Substitutions in a nanobody designed against protein-L-isoaspartate carboxylmethyltransferase

The target is protein-L-isoaspartate carboxylmethyltransferase, represented by this sequence: MSYRTKALLEEWVREFQTEGHQVAGALEVIAQDGSDGSDTGLVVVRLESISNDLYMQPVAIGNPHWEVTIVPFEADLVLSPQELLALNAELAITAALCTFLEHKSQEHDDQVQRERSG

The starting nanobody, numbered sequentially along its chain, is: QVQLVESGGGLVQAGGSLRLSCAASGRTRGIIIMAWFRQAPGKEREFVAAVSLSGVTNYADSVKGRFTISRDNAKNTVFLQMNSLKPEDTAVYYCAAFDLSIRSSGGDDYHYWGQGTQVTVSS

This is the structural model for those sequences.
């Protein structure tokens, strides 16, 4: 039994969205290995405020801690104050999502360990 | 507009080692996952290993402990060190890359594929 499936990660992302978080762009769950049963998957955040995207994934397979990677920009970003505020709002939601996924990962870890002990 | 070129395949005896390389060229900035797949005659293509831009690796169970994937982000090159090779590792090995900048409804499909390199492990 894999530690965490792509389907479970998709469920966690849907749960985050249902809790009323206003995500301006799209959230996509990507299988790193084609969903073959390892602790796979990363979450892509499609930003609306700029033409760059970012992704998040566990820091290592089976680790409940997550990290966000901002893909390098093609060129310098030049933003008005309003554009910067919009980006800030999207980044805040991104951080909240990453924190949420860490909590879900830790809860899942704890549940798996209890089931093995039982 | 990304090209993947594999190298390093060949004939090797069981228990031996090979190191595969795959260089990506073109508009590589959005590539966040590089991976190896393989396809044996008469079988479906299967996942071997992947590595993300940040260095997180994943392996198929059949190769864990024997194969190591790594990448050089500055050169957009991924490597597969294959040790303790077995006849069942005989296959064409394909390099694949996932480009974050491509928005598709599939989400799971790799966007670029190499032509493949033959690995043959004799008993």
């Amino acid at each position: 039994m894999s530690y965490r499936t792509k389907a479970l990660l998709e469920e966690w992302v849907r749960e985050f969205q249902t809790e009323g978080h206003q995500v301006a762009g799209a959230l996509e769950v990507i299988a790193q290995d084609g969903s073959d049963g390892s602790d796979t998957g990363l979450v892509v955040v499609r930003l609306e405020s700029i033409s760059n995207d970012l992704y998040m994934q566990p820091v290592a397979i089976g680790n409940p801690h997550w990290e966000v990677t901002i893909v390098p920009f093609e060129a310098d970003l030049v933003l008005s104050p309003q554009e910067l505020l919009a980006l800030n709002a999207e980044l805040a939601i991104t951080a909240a999502l990453c924190t949420f996924l860490e909590h879900k990962s830790q809860e899942h870890d704890d549940q798996v360990q209890r089931e093995r002990s039982g | 507009q990304v090209q993947l070129v594999e190298s390093g395949g060949g004939l090797v005896q069981a228990g031996g080692s090979l190191r595969l390389s795959c260089a990506a060229s073109g508009r590589t900035r959005g590539i966040i996952i590089m991976a190896w797949f393989r396809q044996a005659p008469g079988k479906e293509r299967e996942f071997v290993a992947a590595v993300s831009l940040s260095g997180v690796t994943n392996y198929a169970d059949s190769v864990k402990g024997r194969f190591t994937i790594s990448r050089d982000n500055a050169k957009n090159t991924v490597f597969l060190q294959m040790n303790s090779l077995k006849p069942e590792d005989t296959a064409v090995y394909y390099c694949a890359a996932f480009d974050l900048s491509i928005r598709s409804s599939g989400g799971d499909d790799y966007h670029y594929w190499g032509q493949g390199t033959q690995v043959t492990v004799s008993s």

All structures and binding outcomes described here are computed predictions rather than measurements.

Round 1. Substituting binder Ile32 to Leu in CDR1 and Ala50 to Ile in CDR2 moves predicted binding downward. The two positions still rest against target Tyr55 and Gln32, respectively. However, binder Ile33 and Val56 lose contacts with target Gln32, and binder Ser54 loses its hydrogen bond to target Glu67. The reshaped side chains may displace their neighbours, though neither can be blamed alone.

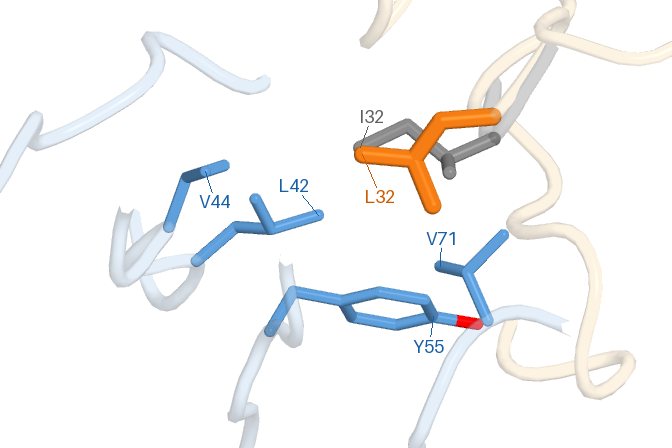
Ile32 to Leu is shown with the old side chain in gray, the new in orange, and target Leu42, Val44, Tyr55 and Val71 in blue. Throughout, dashed lines are the polar contacts of just the one model drawn; the text follows the consensus of the predictions, so the two can differ.

Round 2. Tyr110 to Gln, in CDR3, leaves the nanobody a far weaker predicted binder than the starting design. The tyrosine hydrogen-bonds to the backbone of target Gln32, whereas the variant cannot be placed reliably on the target. Glutamine also forms hydrogen bonds, but may lack the reach and rigidity needed here.

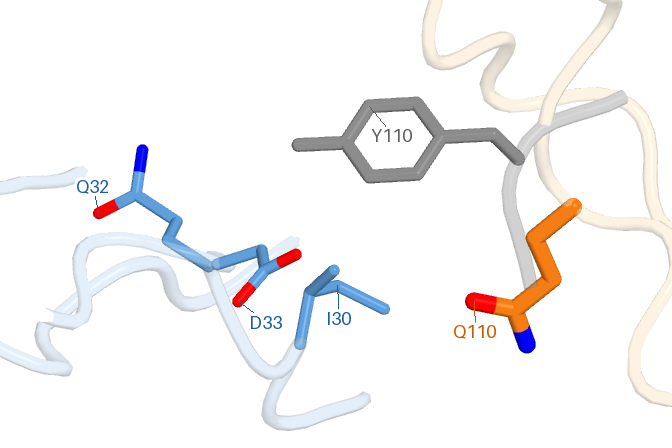
Tyr110 to Gln is shown with target Ile30, Gln32 and Asp33.

Round 3. In the model, Ile32 to Lys in CDR1 appears to make the binder much worse at binding the target. Isoleucine lies against target Tyr55, and with lysine no dependable binding arrangement emerges. A charge is probably costly on this largely nonpolar patch. The starting design is retained.

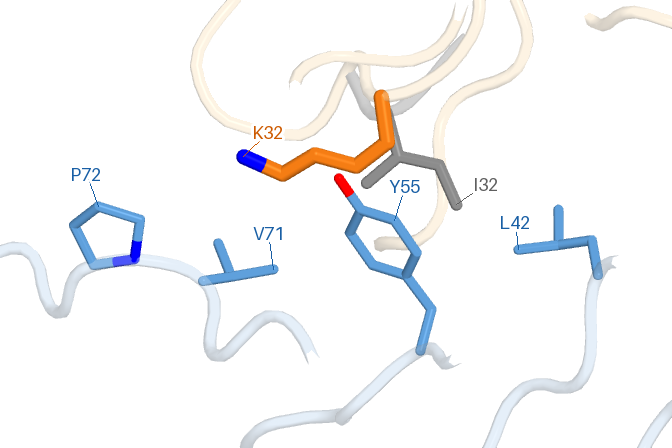
Ile32 to Lys is shown with target Leu42, Tyr55, Val71 and Pro72.

Round 4. With binder Gly30 to Arg, in CDR1, the modelled interaction gains strength over the starting design. Glycine makes no lasting contact, while arginine forms a salt bridge with target Asp53, hydrogen-bonds to Asn52 and lies against Val71. These additions seem to outweigh the loss of the salt bridge between binder Arg29 and target Glu74. The variant is carried forward as the best design so far.

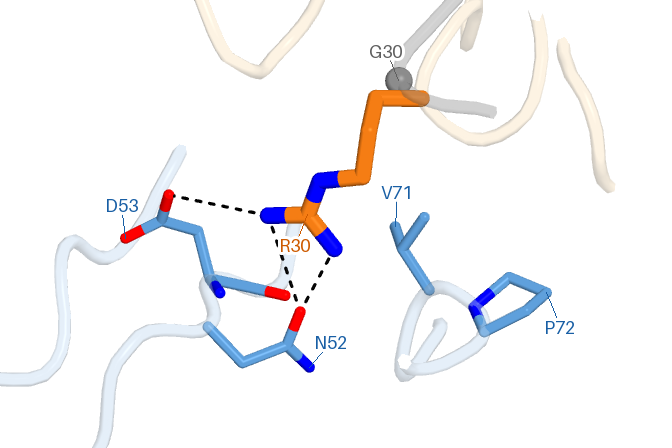
Gly30 to Arg is shown with target Asn52, Asp53, Val71 and Pro72.

Round 5. Phe98 to Tyr, applied to CDR3, yields a binder predicted to be roughly equivalent to the best design so far. Either ring sits against target Ile30, and the added hydroxyl finds no partner on the target, suggesting that the ring supplies the useful contact. Phe98 is kept.

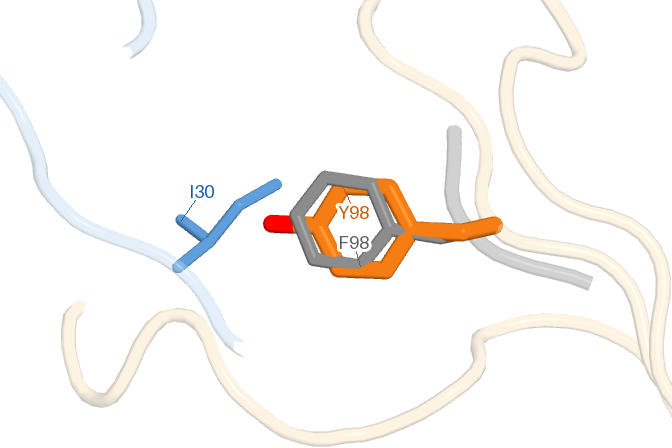
Phe98 to Tyr is shown beside target Ile30.

Round 6. Next to the best design so far, the CDR2 variant with Leu53 to Phe and Ser54 to Arg is predicted to bind worse. Leucine contacts target Tyr55 and Val71, whereas phenylalanine only grazes Tyr55. Arginine trades serine's hydrogen bonds to target Gln57 and Glu67 for a salt bridge with Glu67, and both positions lose their backbone hydrogen bonds to Tyr55. Despite some new contacts elsewhere, the bulkier pair may hold the loop off this target strand. Neither substitution is kept.

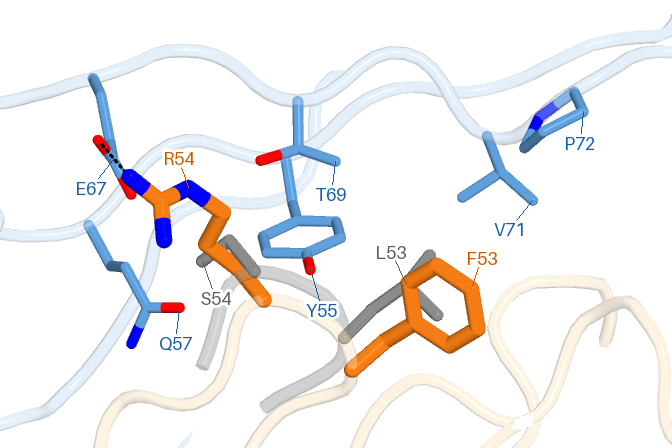
Leu53 to Phe and Ser54 to Arg are shown with target Tyr55, Gln57, Glu67 and Val71.

Round 7. For binder Leu53 to Val alone, the direction of predicted binding is downward. Valine still touches target Tyr55 but loses the backbone hydrogen bond to it, along with the contact with target Val71. Binder Asp108 also loses its hydrogen bond to the backbone of target Ala31. Leucine, which stays, may span Tyr55 and Val71 better than either the shorter valine or the stiffer phenylalanine.

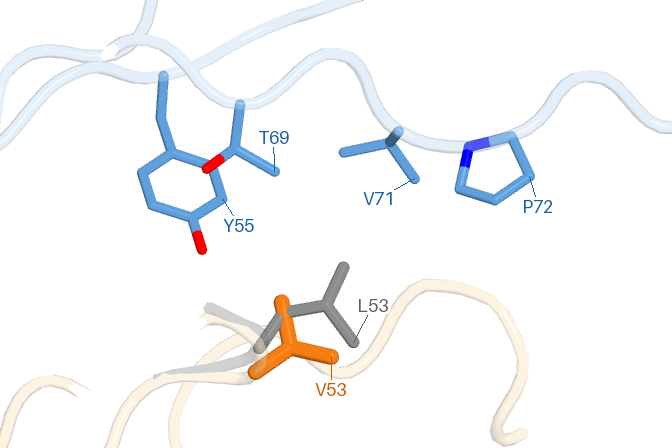
Leu53 to Val is shown with target Tyr55, Thr69, Val71 and Pro72.

Round 8. Ile32 to Tyr, in CDR1, is expected to leave the nanobody a much weaker binder than the best design so far. Where isoleucine meets target Tyr55, a second ring could in principle stack, yet the variant finds no convincing placement. This suggests that size and shape matter here as well as charge.

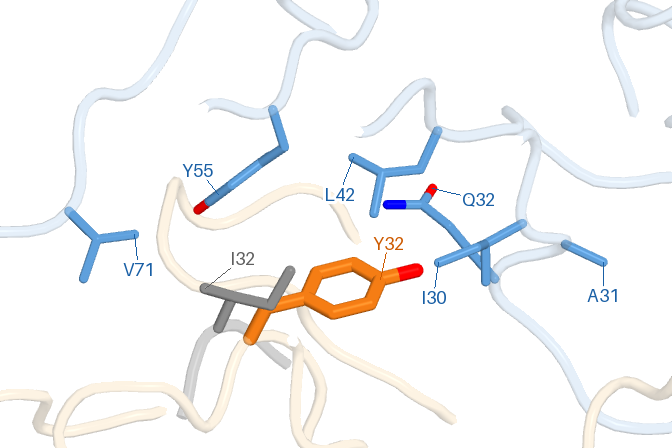
Ile32 to Tyr is shown with target Ile30, Leu42, Tyr55 and Val71.

Round 9. As modelled, Leu100 to Asp in CDR3 leaves the binder far worse at binding the target. Leucine nestles against target Val44, Asp53 and Val71. Aspartate keeps the backbone hydrogen bond to target Arg46, but gives up both valines and sets a negative charge against Asp53. Binder Arg30 also loses its bond to target Asn52. Lost hydrophobic contact and repulsion probably outweigh the restored salt bridge from binder Arg29 to target Glu74.

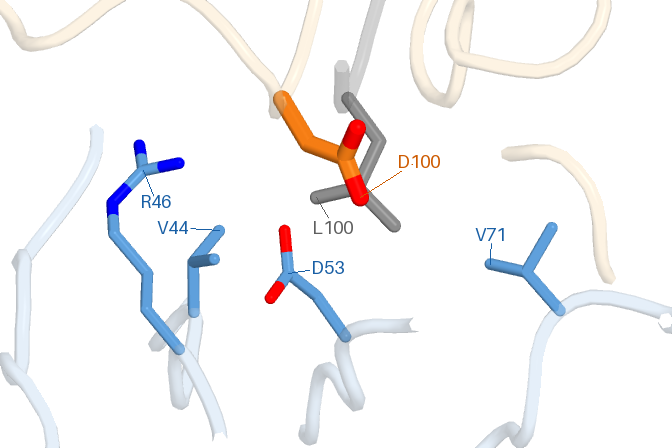
Leu100 to Asp is shown with target Val44, Arg46, Asp53 and Val71.

Round 10. With Ser104 to Arg and Asp108 to Tyr in the binder's CDR3, the computed interaction loses a great deal of strength against the best design so far. Serine only brushes target Glu28 and Arg46, while aspartate forms a salt bridge with target Lys6 and a hydrogen bond to the Ala31 backbone. The variant has no trustworthy pose. Removing those bonds or bringing a positive charge near Arg46 could each be responsible.

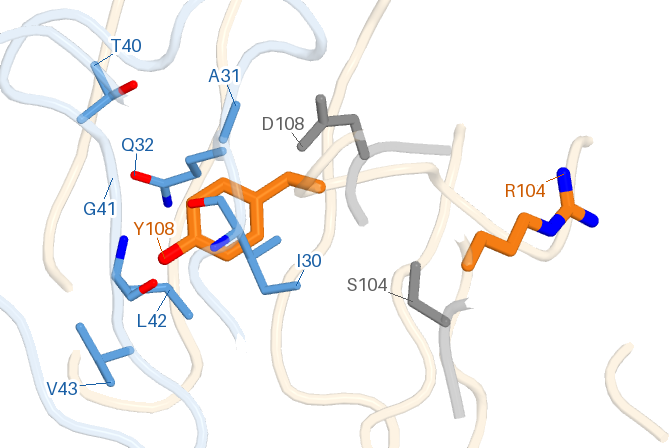
Ser104 to Arg and Asp108 to Tyr are laid onto the earlier design's pose, with target Ile30, Ala31, Gln32 and Leu42.

Round 11. Tyr110 to Arg, applied to CDR3, yields a looser predicted binder than the best design so far. Tyrosine both leans on target Gln32 and hydrogen-bonds to its backbone. Arginine holds no consistent contact, and the binder adopts a different pose. Together with the glutamine result, this suggests that a flexible polar chain cannot replace the hydroxyl-bearing ring.

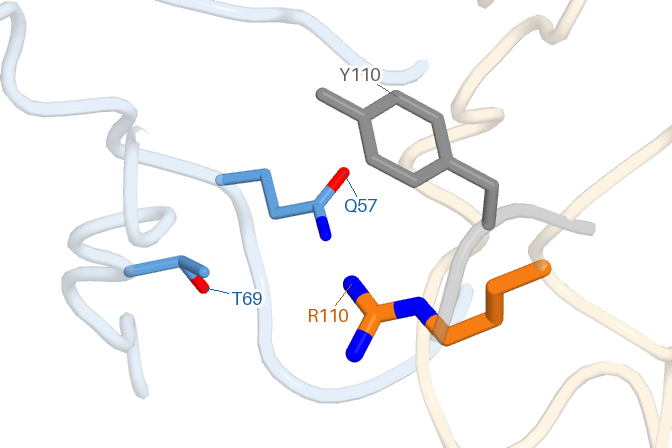
Tyr110 to Arg is shown with target Gln57 and Thr69, the old binder being laid onto the new pose.

Round 12. Compared with the best design so far, the CDR1 variant Arg29 to Lys is predicted to bind about equally well. Arginine hydrogen-bonds to the backbone of target Phe73 and touches Glu74, whereas lysine merely skims target Val71, Pro72 and Phe73. The arginine's particular contacts thus seem to add little, although it is retained.

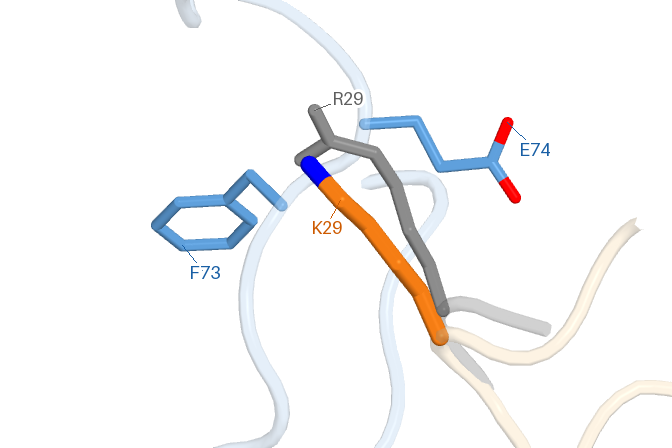
Arg29 to Lys is shown with target Phe73 and Glu74.

Round 13. Binder Ser52 to Phe in CDR2, combined with Ile102 to Lys in CDR3, shifts predicted binding downward. Phenylalanine replaces serine's hydrogen bond to target Gln57 with packing against Leu42 and Gln57. Lysine's backbone bonds to target Arg46, which isoleucine scarcely reaches. Meanwhile, binder Leu53 loses its hold on target Tyr55, and binder Ala50 parts from target Gln32. The ring may crowd CDR2, but the two effects are not separated, and both substitutions are dropped.

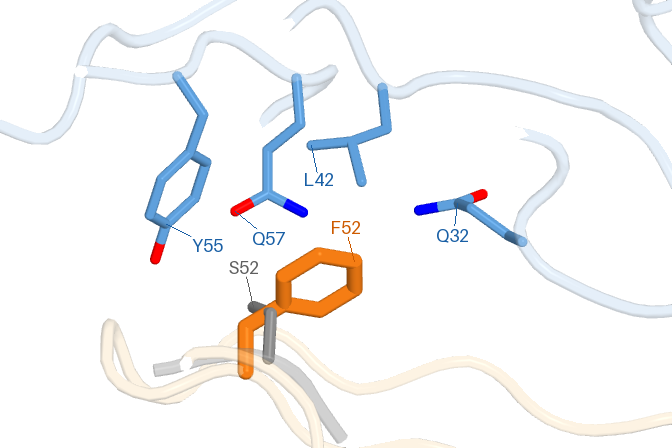
Ser52 to Phe is shown with target Gln32, Leu42, Tyr55 and Gln57.

Round 14. Ile32 to Trp in CDR1 and Asn58 to Gln in CDR2 leave the nanobody a far weaker binder in the prediction. Beforehand, isoleucine contacts target Tyr55, and asparagine contacts target Thr40 and Ile61. Afterwards, the binder's position is uncertain. An oversized residue at position 32 would fit the earlier rounds, although glutamine may contribute.

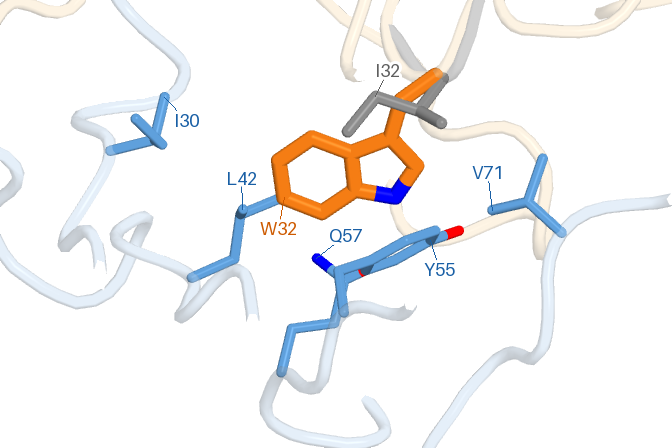
Ile32 to Trp is laid onto the earlier design's pose, with target Ile30, Leu42, Tyr55, Gln57 and Val71.

Round 15. In the model, Val56 to Pro in CDR2 with Asp109 to Val in CDR3 appears to make the binder better at binding the target. Proline keeps the contact with target Gln57 but not Val59, and the new valine reaches target Gly34, where aspartate has no stable partner. Contacts from binder Arg29 to target Glu74 and binder Ala50 to target Gln32 disappear, as does the backbone bond from binder Leu53 to target Tyr55. Contacts alone therefore do not explain the gain. Proline may stiffen its loop, or removing a negative charge may suit this acidic target. Both substitutions are carried forward.

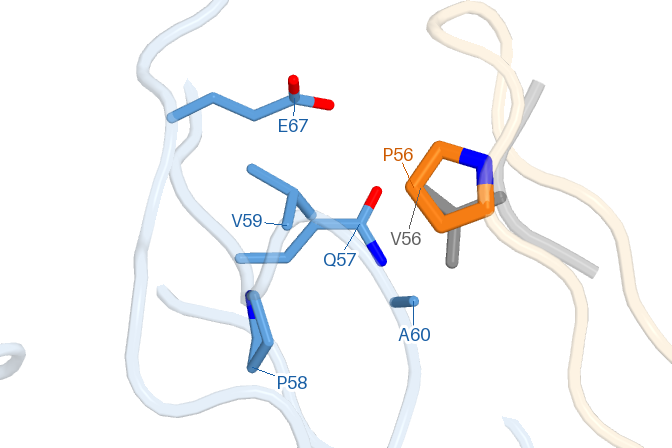
Val56 to Pro is shown with target Gln57, Pro58, Val59 and Glu67.

The best design overall combines Gly30 to Arg, Val56 to Pro and Asp109 to Val. It is predicted to bind far better than the start, with moderate confidence in the modelled interface. Its sequence is: QVQLVESGGGLVQAGGSLRLSCAASGRTRRIIIMAWFRQAPGKEREFVAAVSLSGPTNYADSVKGRFTISRDNAKNTVFLQMNSLKPEDTAVYYCAAFDLSIRSSGGDVYHYWGQGTQVTVSS

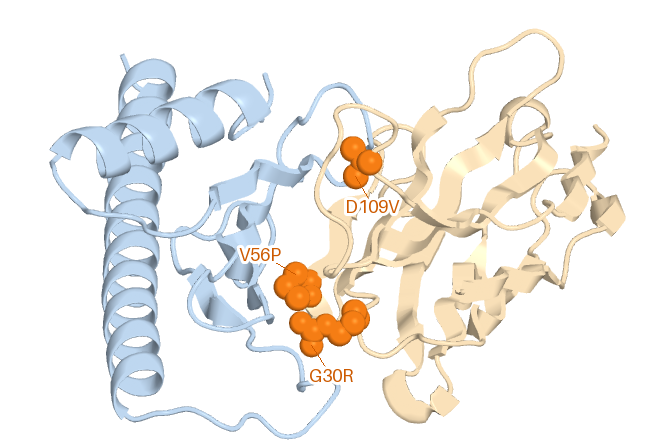
The final complex is shown with the target in pale blue, the binder in pale orange and the side chains that differ from the start as orange spheres.

For this target, the predictions favor aliphatic side chains fitted to its nonpolar surface: binder Ile32 on target Tyr55, Leu53 on target Val71, and Leu100 on target Val44 and Val71. Around these, they favor binder Arg30 reaching target Asn52 and its surroundings, and binder Tyr110 bonded to the backbone of target Gln32. On the evidence of paired substitutions only, they also prefer small hydrogen-bonding serines at binder positions 52 and 54, and Pro56 together with Val109. Binder position 98 accepts Phe or Tyr, and position 29 Arg or Lys. The changes to avoid in the binder are a positive charge or large ring at 32, a shorter side chain at 53, added bulk across 52 to 54, an acid at 100 beside target Asp53, and flexible polar replacements for Tyr110.